# Fitting a nanobody to a helix and a strand edge on a gas vesicle synthesis protein

A small hydrophobic surface bordered by charges poses an awkward problem: a binder has to cover the nonpolar atoms closely without stranding polar groups away from water. On this gas vesicle synthesis protein from Paracoccaceae, the site consisted of a helix and a neighbouring strand, with an arginine and a lysine among their leucine, methionine, valine and alanine side chains.

Target sequence: MEQPKPGSFSTEGGAAAMSMVEIIALARRALTAMNGSPIDAVAQCEGEDDGSWRVVIDVVESPARMGNNDLLCAYEIRVSPQGKVAGFQRLGRYHREDGSVG

Starting nanobody: QVQLQESGGGLVQPGGSLRLSCAASGDFDSLLAVGWYRQAPGHQRELVAVKLDEAPPDYTESVKGRFTISRDNARKMVYLQMNSLKPEDTAVYYCNAFSADPSLTREDEYNYWGQGTQVTVSS

The predicted pose of the binder on its target:
């Protein structure tokens, strides 16, 4: 029995397809291998029509001395339909409170 | 698990070339990333080159165009071809690898280091 969940994957004719949880774990490991900064959050994880995945992860590039206005850096990790990391790109830096204007 | 063993370091004149080799034993096919770091006396260890799965390799700025990382899955080897060597390239060079296996949750289970090989560039 298959139940969709937030971040879940669909079965595509067998058990070979990677789940969103597995894709996120791979992307987190890839980011750790490329950058030693602590991961702040997985901002996006989207499957593409061709079976590939796009994952966006923020790291804490520079923690704030006081308060919560850390300097974050976003990275994009692309994963092929075969479950291999195919791309790794820094998207940019931003301060946490710049993204939380309320 | 994977063990890494570097070789190919030595003494070379400025402008010369060396090829570092890193032999991996164990589950080479599980490696997500392979790379090279270096550490000069009095400096922190720094990334030199990394090959992350099928993504293009990445290099620190000071070695772009001079160094090439490659991975040979059949021989379970990682290489660093170093051309146009300069005295500032003098360092101990370390092979590094990361396992893709998500069941390995402790860093010492998925992040592997070799023992290092000395590269000295001087006349």
């Amino acid at each position: 029995m298959e139940q969709p969940k937030p971040g879940s994957f669909s079965t595509e004719g067998g058990a070979a397809a990677m789940s969103m949880v597995e894709i996120i774990a791979l992307a987190r490991r890839a980011l750790t291998a490329m950058n030693g900064s602590p991961i702040d959050a997985v901002a996006q994880c989207e499957g593409e029509d061709d079976g590939s995945w796009r994952v966006v992860i923020d790291v804490v590039e520079s923690p704030a001395r006081m308060g919560n206005n850390d300097l974050l850096c976003a990275y994009e990790i692309r994963v092929s339909p075969q479950g291999k990391v195919a791309g790794f790109q820094r998207l940019g830096r931003y301060h946490r409170e710049d993204g939380s204007v309320g | 698990q994977v063990q890494l063993q570097e070789s190919g370091g030595g003494l070379v004149q400025p402008g010369g070339s060396l090829r570092l080799s890193c032999a991996a034993s164990g589950d080479f096919d599980s490696l997500l990333a392979v790379g090279w770091y270096r550490q000069a006396p009095g400096h922190q260890r720094e990334l030199v080159a990394v090959k992350l799965d099928e993504a293009p390799p990445d290099y620190t700025e000071s070695v772009k165009g001079r160094f090439t990382i490659s991975r040979d899955n059949a021989r379970k080897m990682v290489y660093l071809q170093m051309n146009s060597l300069k005295p500032e390239d003098t360092a101990v060079y370390y092979c590094n690898a990361f396992s893709a296996d998500p069941s390995l949750t402790r860093e010492d289970e998925y992040n592997y280091w070799g023992q290092g090989t000395q590269v000295t560039v001087s006349s």

Every structure and every change in binding described here was computed, and none was measured. Residues are numbered sequentially along each chain, without an antibody numbering scheme.

At the start, the binder's CDR1 lay on the target helix around Leu26 and Ala30, CDR2 reached from target Met34 to Val85, and CDR3 gathered around target Arg29. Each candidate was built from the running best and compared with it. All mutations were in the binder.

## 1. p.Leu52Tyr/p.Asp58Gly

In CDR2, Leu52 lay against target Ala30, Met34, Val85 and Phe88, while Asp58 grazed Met34. With both replaced, the predicted outcome was a steep decline in binding. No reliable pose emerged. Tyrosine may have been too large and polar for that recess, although the glycine could also have contributed.

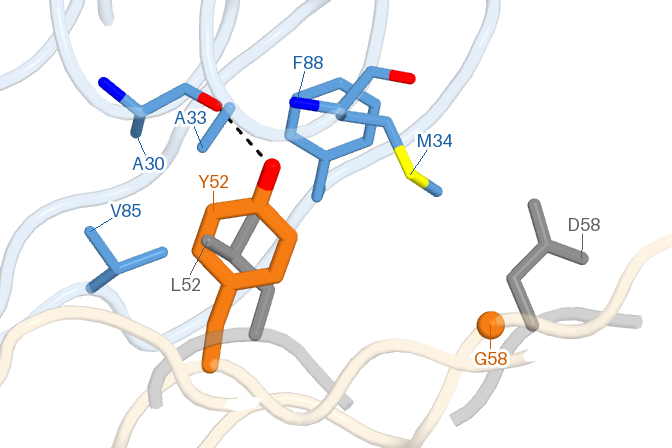
Close-up of p.Leu52Tyr/p.Asp58Gly near target Ala30, Met34, Val85 and Phe88, with old side chains gray, new ones orange and target residues blue. In every panel, a dashed line is a polar contact in that particular model; a bond that most other predictions lack is treated as absent in the text.

## 2. p.Ala55Gly/p.Phe98Tyr

Ala55 touched target Gly87 and hydrogen-bonded backbone to backbone with Val85; Phe98, in CDR3, rested on target Thr32 and Ala33. With these mutations, the binder's modelled hold loosened greatly. Tyr98 met target Arg29 and Ala33, but Gly55 kept no stable contact, and binder Asp53 and Glu54 lost packing on target Val85 and Lys84, respectively. A more flexible CDR2 was a plausible cause, though neither mutation was tested alone.

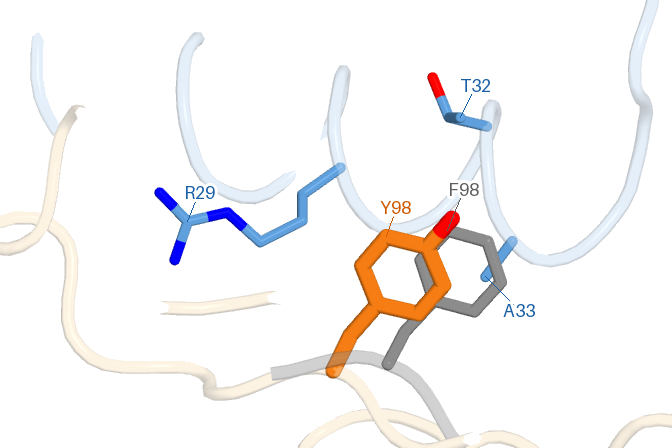
The p.Phe98Tyr mutation beside target Arg29, Thr32 and Ala33.

## 3. p.Leu32Gln/p.Tyr110Val

Leu32 of CDR1 sat among target Leu26, Arg29, Ala30 and Val85, and Tyr110 of CDR3 leaned on Arg29. This variant's predicted affinity came out far behind the running best. It could not be placed on the target with confidence. An amide in a greasy patch and the loss of a ring beside the arginine could each have been costly.

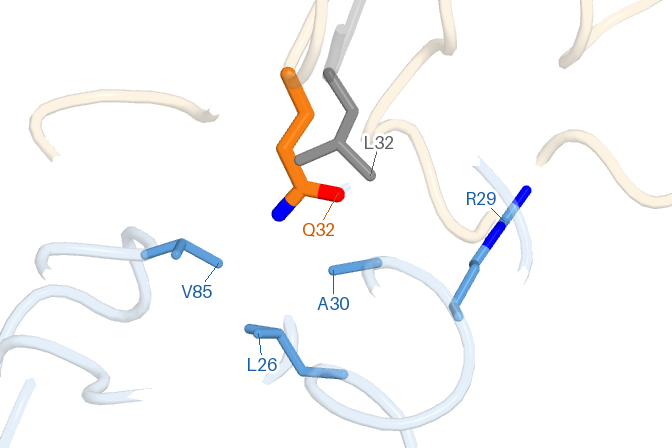
The p.Leu32Gln mutation with target Leu26, Arg29, Ala30 and Val85.

## 4. p.Asp58Lys/p.Ser99Lys

Asp58 only brushed target Met34, and Ser99 hydrogen-bonded to target Arg29 through its backbone. The double mutation increased the computed affinity and became the running best.

Lys58 laid its long chain on Met34 and hydrogen-bonded to the backbone of target Phe88, while Lys99 kept the Arg29 bond. Lysine's reach and hydrocarbon stem probably suited position 58, but the gain belonged to the pair.

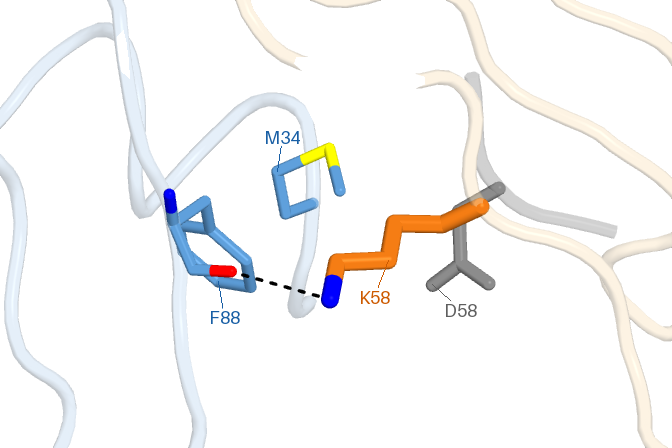
The p.Asp58Lys mutation next to target Met34 and Phe88.

## 5. p.Leu32Val/p.Leu52Ile

Leu32 now covered target Leu26, Arg29 and Ala30, and Leu52 spanned target Ala30, Met34, Val85 and Phe88. Here the mutations lowered predicted binding sharply. Val32 reached only Leu26, and Ile52 lost Met34 and Phe88. Both remained hydrophobic, so shape was the likely problem: side chains branching close to the backbone seemed unable to fill the space as leucine had.

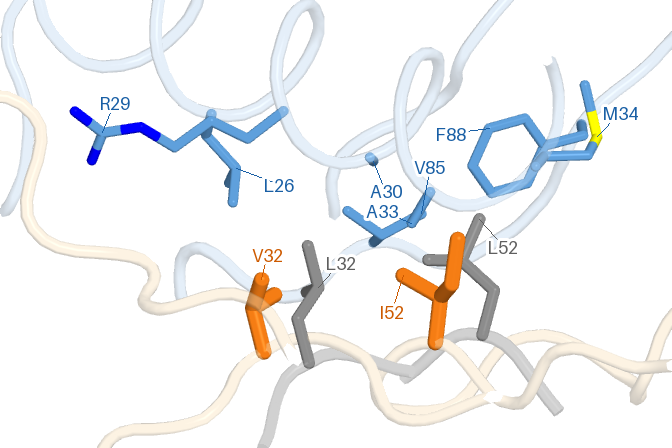
The p.Leu32Val/p.Leu52Ile pair facing target Leu26, Ala30, Met34, Val85 and Phe88.

## 6. p.Leu32Gln/p.Phe98Ile

Leu32, lying on the target helix, was changed together with Phe98, which touched target Arg29, Thr32 and Ala33. The computed outcome was a large decline in binding. Ile98 still packed against Arg29 and Ala33, whereas Gln32 merely skimmed the leucine's patch. That cast suspicion on the polar glutamine without isolating its effect.

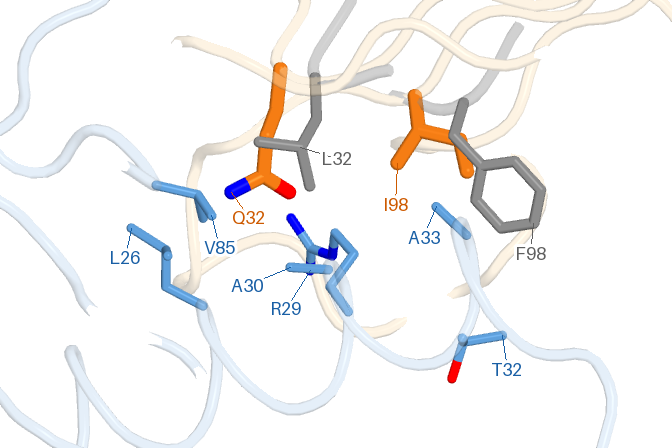
The p.Leu32Gln/p.Phe98Ile pair along target Leu26, Arg29, Ala30, Thr32 and Ala33.

## 7. p.Ala55Val

Ala55 rested on target Ala86 and Gly87, with its backbone bonded to Val85. With valine there, the predicted hold tightened, and this became the running best.

Val55 packed along the target from Val85 through Phe88, although the backbone bond no longer appeared. Binder Lys58 also gained a hydrogen bond to the backbone of target Met34. The extra methyl groups probably paid off by covering strand surface beyond alanine's reach.

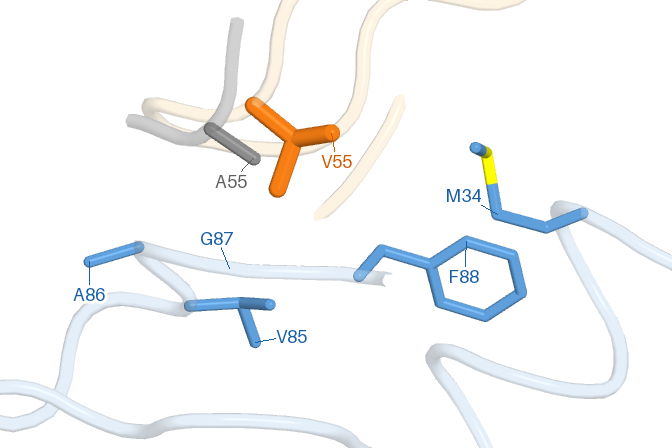
The p.Ala55Val mutation against target Val85, Ala86, Gly87 and Phe88.

## 8. p.Val50Tyr/p.Leu104Asp

Val50 touched target Met34, and the backbone of Leu104 hydrogen-bonded to target Arg29. The variant's modelled affinity fell far behind the running best. With no dependable pose, the cause remained open. Tyrosine might have crowded the methionine, or aspartate might have unsettled CDR3.

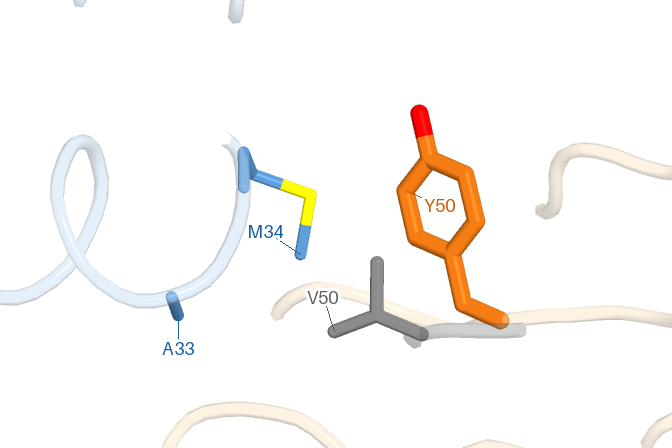
The p.Val50Tyr mutation near target Ala33 and Met34.

## 9. p.Val55Arg/p.Pro102Val

Val55 covered target Val85 through Phe88, and Pro102 of CDR3 touched target Glu22. Together, these mutations greatly decreased the predicted affinity.

Val102 spread over target Glu22, Ala25 and Leu26. Arg55 hydrogen-bonded to the backbone of target Ala86 but packed only on Gly87, and binder Glu54 lost both its packing on target Lys84 and its backbone bond to Val85. Disruption along the strand seemed the likelier cause.

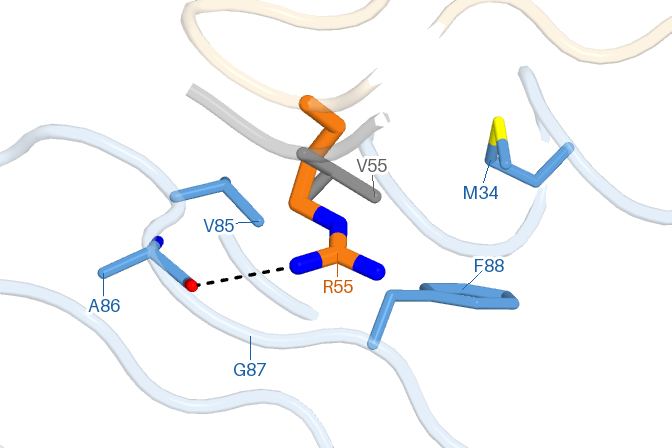
The p.Val55Arg mutation beside the target stretch from Val85 to Phe88.

## 10. p.Asp53Ser/p.Phe98His

Asp53 packed on target Lys84 and Val85 and hydrogen-bonded to the Val85 backbone; Phe98 lay on target Arg29, Thr32 and Ala33. Here the pair lowered computed binding drastically. Ser53 kept the hydrogen bond but lost Lys84, and His98 touched only Ala33. Removing an acid near the lysine, or placing a polar ring against the helix, could have been responsible.

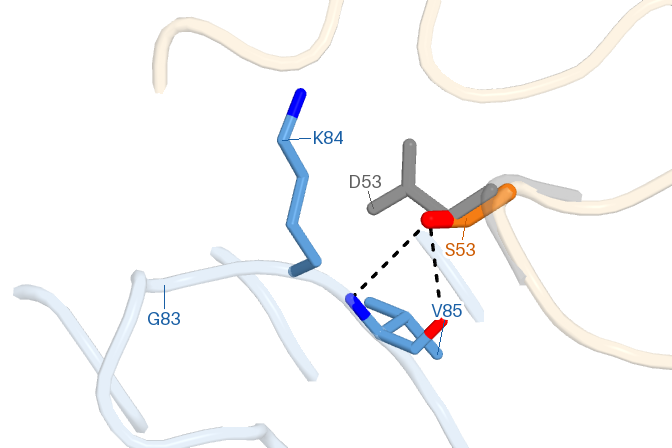
The p.Asp53Ser mutation with target Gly83, Lys84 and Val85.

## 11. p.Leu32Gly

This candidate removed the Leu32 side chain, then in contact with target Leu26, Arg29, Ala30 and Val85. The predicted outcome was a severe decline in binding. Gly32 made no lasting contact, and CDR2 lost packing on target Lys84 and Ala86. As a lone mutation, it gave the clearest evidence that this leucine helped seat the whole interface.

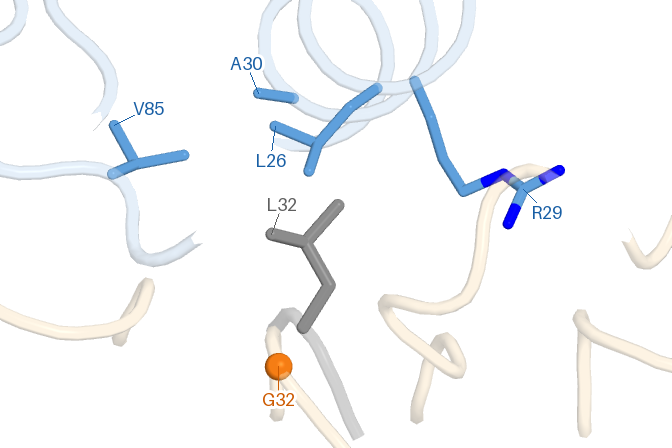
The p.Leu32Gly mutation opposite target Leu26, Arg29, Ala30 and Val85.

## 12. p.Asp101Asn

Asp101 hydrogen-bonded to target Arg29 through its backbone. With asparagine in its place, the modelled hold loosened. That bond survived, although a similar one from binder Ala100 disappeared. The contacts offered no firm explanation, but the acid may have contributed a longer-range attraction to the arginine.

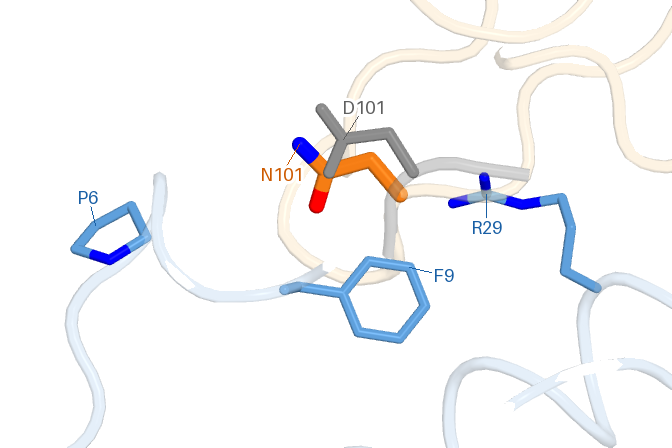
The p.Asp101Asn mutation with target Pro6, Phe9 and Arg29.

## 13. p.Leu104Tyr

Leu104 likewise met target Arg29 through its backbone. The tyrosine variant's predicted affinity came out behind the running best. Tyr104 preserved the bond but added no packing, while binder Pro102 shifted from target Glu22 to Ala25. The ring may have nudged the loop, though the contacts left the reason unclear.

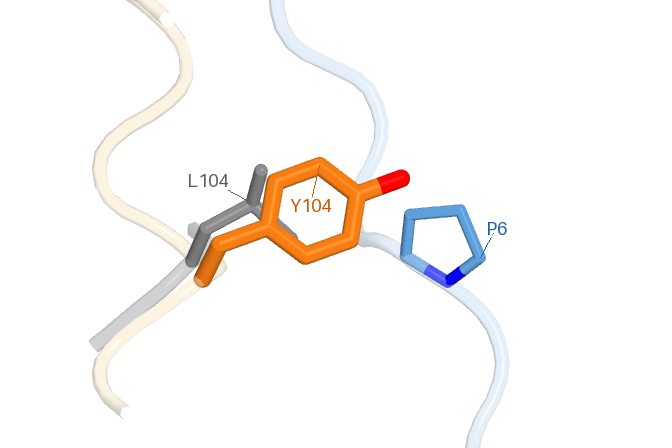
The p.Leu104Tyr mutation near target Pro6, with the old binder laid onto the new pose.

## 14. p.Asp53Glu/p.Pro102Asp

Asp53 sat against target Lys84 and Val85, and Pro102 against target Glu22. The double mutation greatly decreased the computed affinity.

Glu53 retained the aspartate's contacts and added a salt bridge to Lys84, while Asp102 touched target Ala25 instead of Glu22. Repulsion between Asp102 and Glu22 may have outweighed the bridge, since exposed ion pairs often contribute little, but the longer Glu53 could also have strained CDR2.

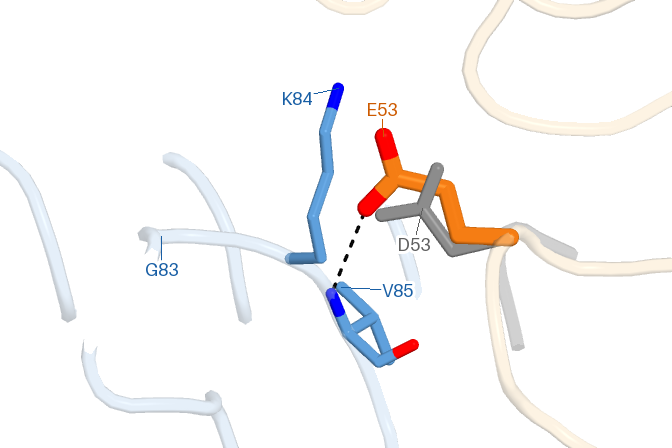
The p.Asp53Glu mutation beside target Gly83, Lys84 and Val85.

## 15. p.Phe98Glu/p.Asp101Tyr

Phe98 packed on target Arg29, Thr32 and Ala33, and the Asp101 backbone bonded to Arg29. Here the mutations lowered predicted binding steeply. Both new residues made only glancing contact, and binder Lys99 lost its backbone bond to Arg29. Moving the acid along the loop and trading away nonpolar packing at 98 apparently undid the arrangement around the arginine.

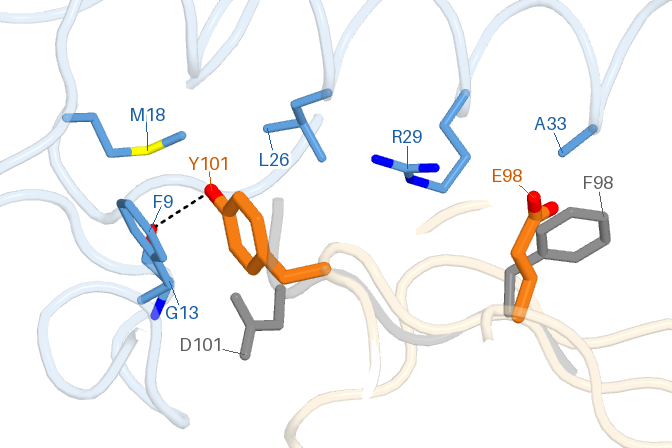
The p.Phe98Glu/p.Asp101Tyr pair around target Leu26, Arg29 and Ala33, with the old binder laid onto the new pose.

## 16. p.Phe98Ile/p.Pro102Val

Phe98 again started on target Arg29, Thr32 and Ala33, and Pro102 on target Glu22. The predicted outcome was an improvement in binding, and the pair was carried into the running best.

Ile98 touched only Arg29, while Val102 covered Glu22, Ala25 and Leu26. Broader packing on the helix was a plausible source of the gain, though neither mutation was isolated. Both had appeared in losing candidates, which suggested that their partners there, Gln32 and Arg55, had done the damage.

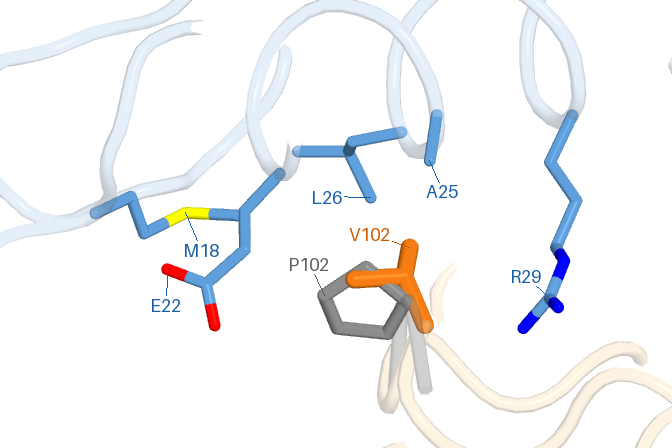
The p.Pro102Val mutation against target Glu22, Ala25 and Leu26.

## 17. p.Lys99Glu/p.Val102Arg

Lys99 bonded to target Arg29 through its backbone, and Val102 lay across target Glu22, Ala25 and Leu26. With these mutations, the computed hold loosened. Glu99 kept the backbone bond, and Arg102 formed a salt bridge with Glu22 but left Ala25 and Leu26. The ion pair probably failed to repay the lost packing, although the charge reversal at 99 may also have mattered.

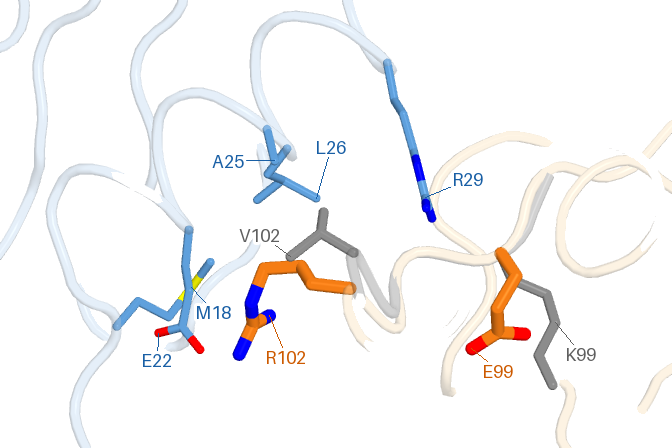
The p.Lys99Glu/p.Val102Arg pair near target Glu22, Ala25, Leu26 and Arg29.

## The resulting design and what the target wanted

The best design was candidate 16, carrying p.Ala55Val/p.Asp58Lys/p.Phe98Ile/p.Ser99Lys/p.Pro102Val. It was predicted to bind far better than the starting nanobody, with a confidently modelled interface.

Final sequence: QVQLQESGGGLVQPGGSLRLSCAASGDFDSLLAVGWYRQAPGHQRELVAVKLDEVPPKYTESVKGRFTISRDNARKMVYLQMNSLKPEDTAVYYCNAIKADVSLTREDEYNYWGQGTQVTVSS

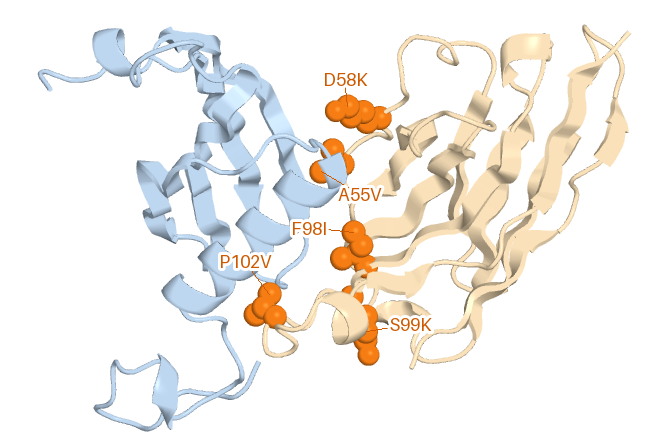
The whole final complex, with the target pale blue, the binder pale orange and side chains that differ from the start shown as orange spheres.

The predictions favored closely fitted aliphatic side chains. Binder Leu32 and Leu52 covered the patch formed by target Leu26, Ala30, Met34 and Val85, and every candidate replacing either fared much worse. Valine suited binder position 55 on the target strand and, in combination with Ile98, position 102 on the helix.

Around that core, the favored polar contacts mostly involved backbone. Binder Asp53 and Glu54 bonded to the main chain of target Val85, and Lys58 to that of target Met34. Target Arg29 was held by the backbones of binder residues 99, 101 and 104 and flanked by Ile98 and Tyr110, with aspartate preferred to asparagine at 101 and leucine to tyrosine at 104.

Although much of the evidence came from paired mutations, the predictions argued against glycine at binder positions 32 and 55, tyrosine at 50 and 52, and polar or charged replacements at 32, 55, 98 and 102. Above all, they favored keeping nonpolar surface covered, and no candidate that added a salt bridge came out ahead.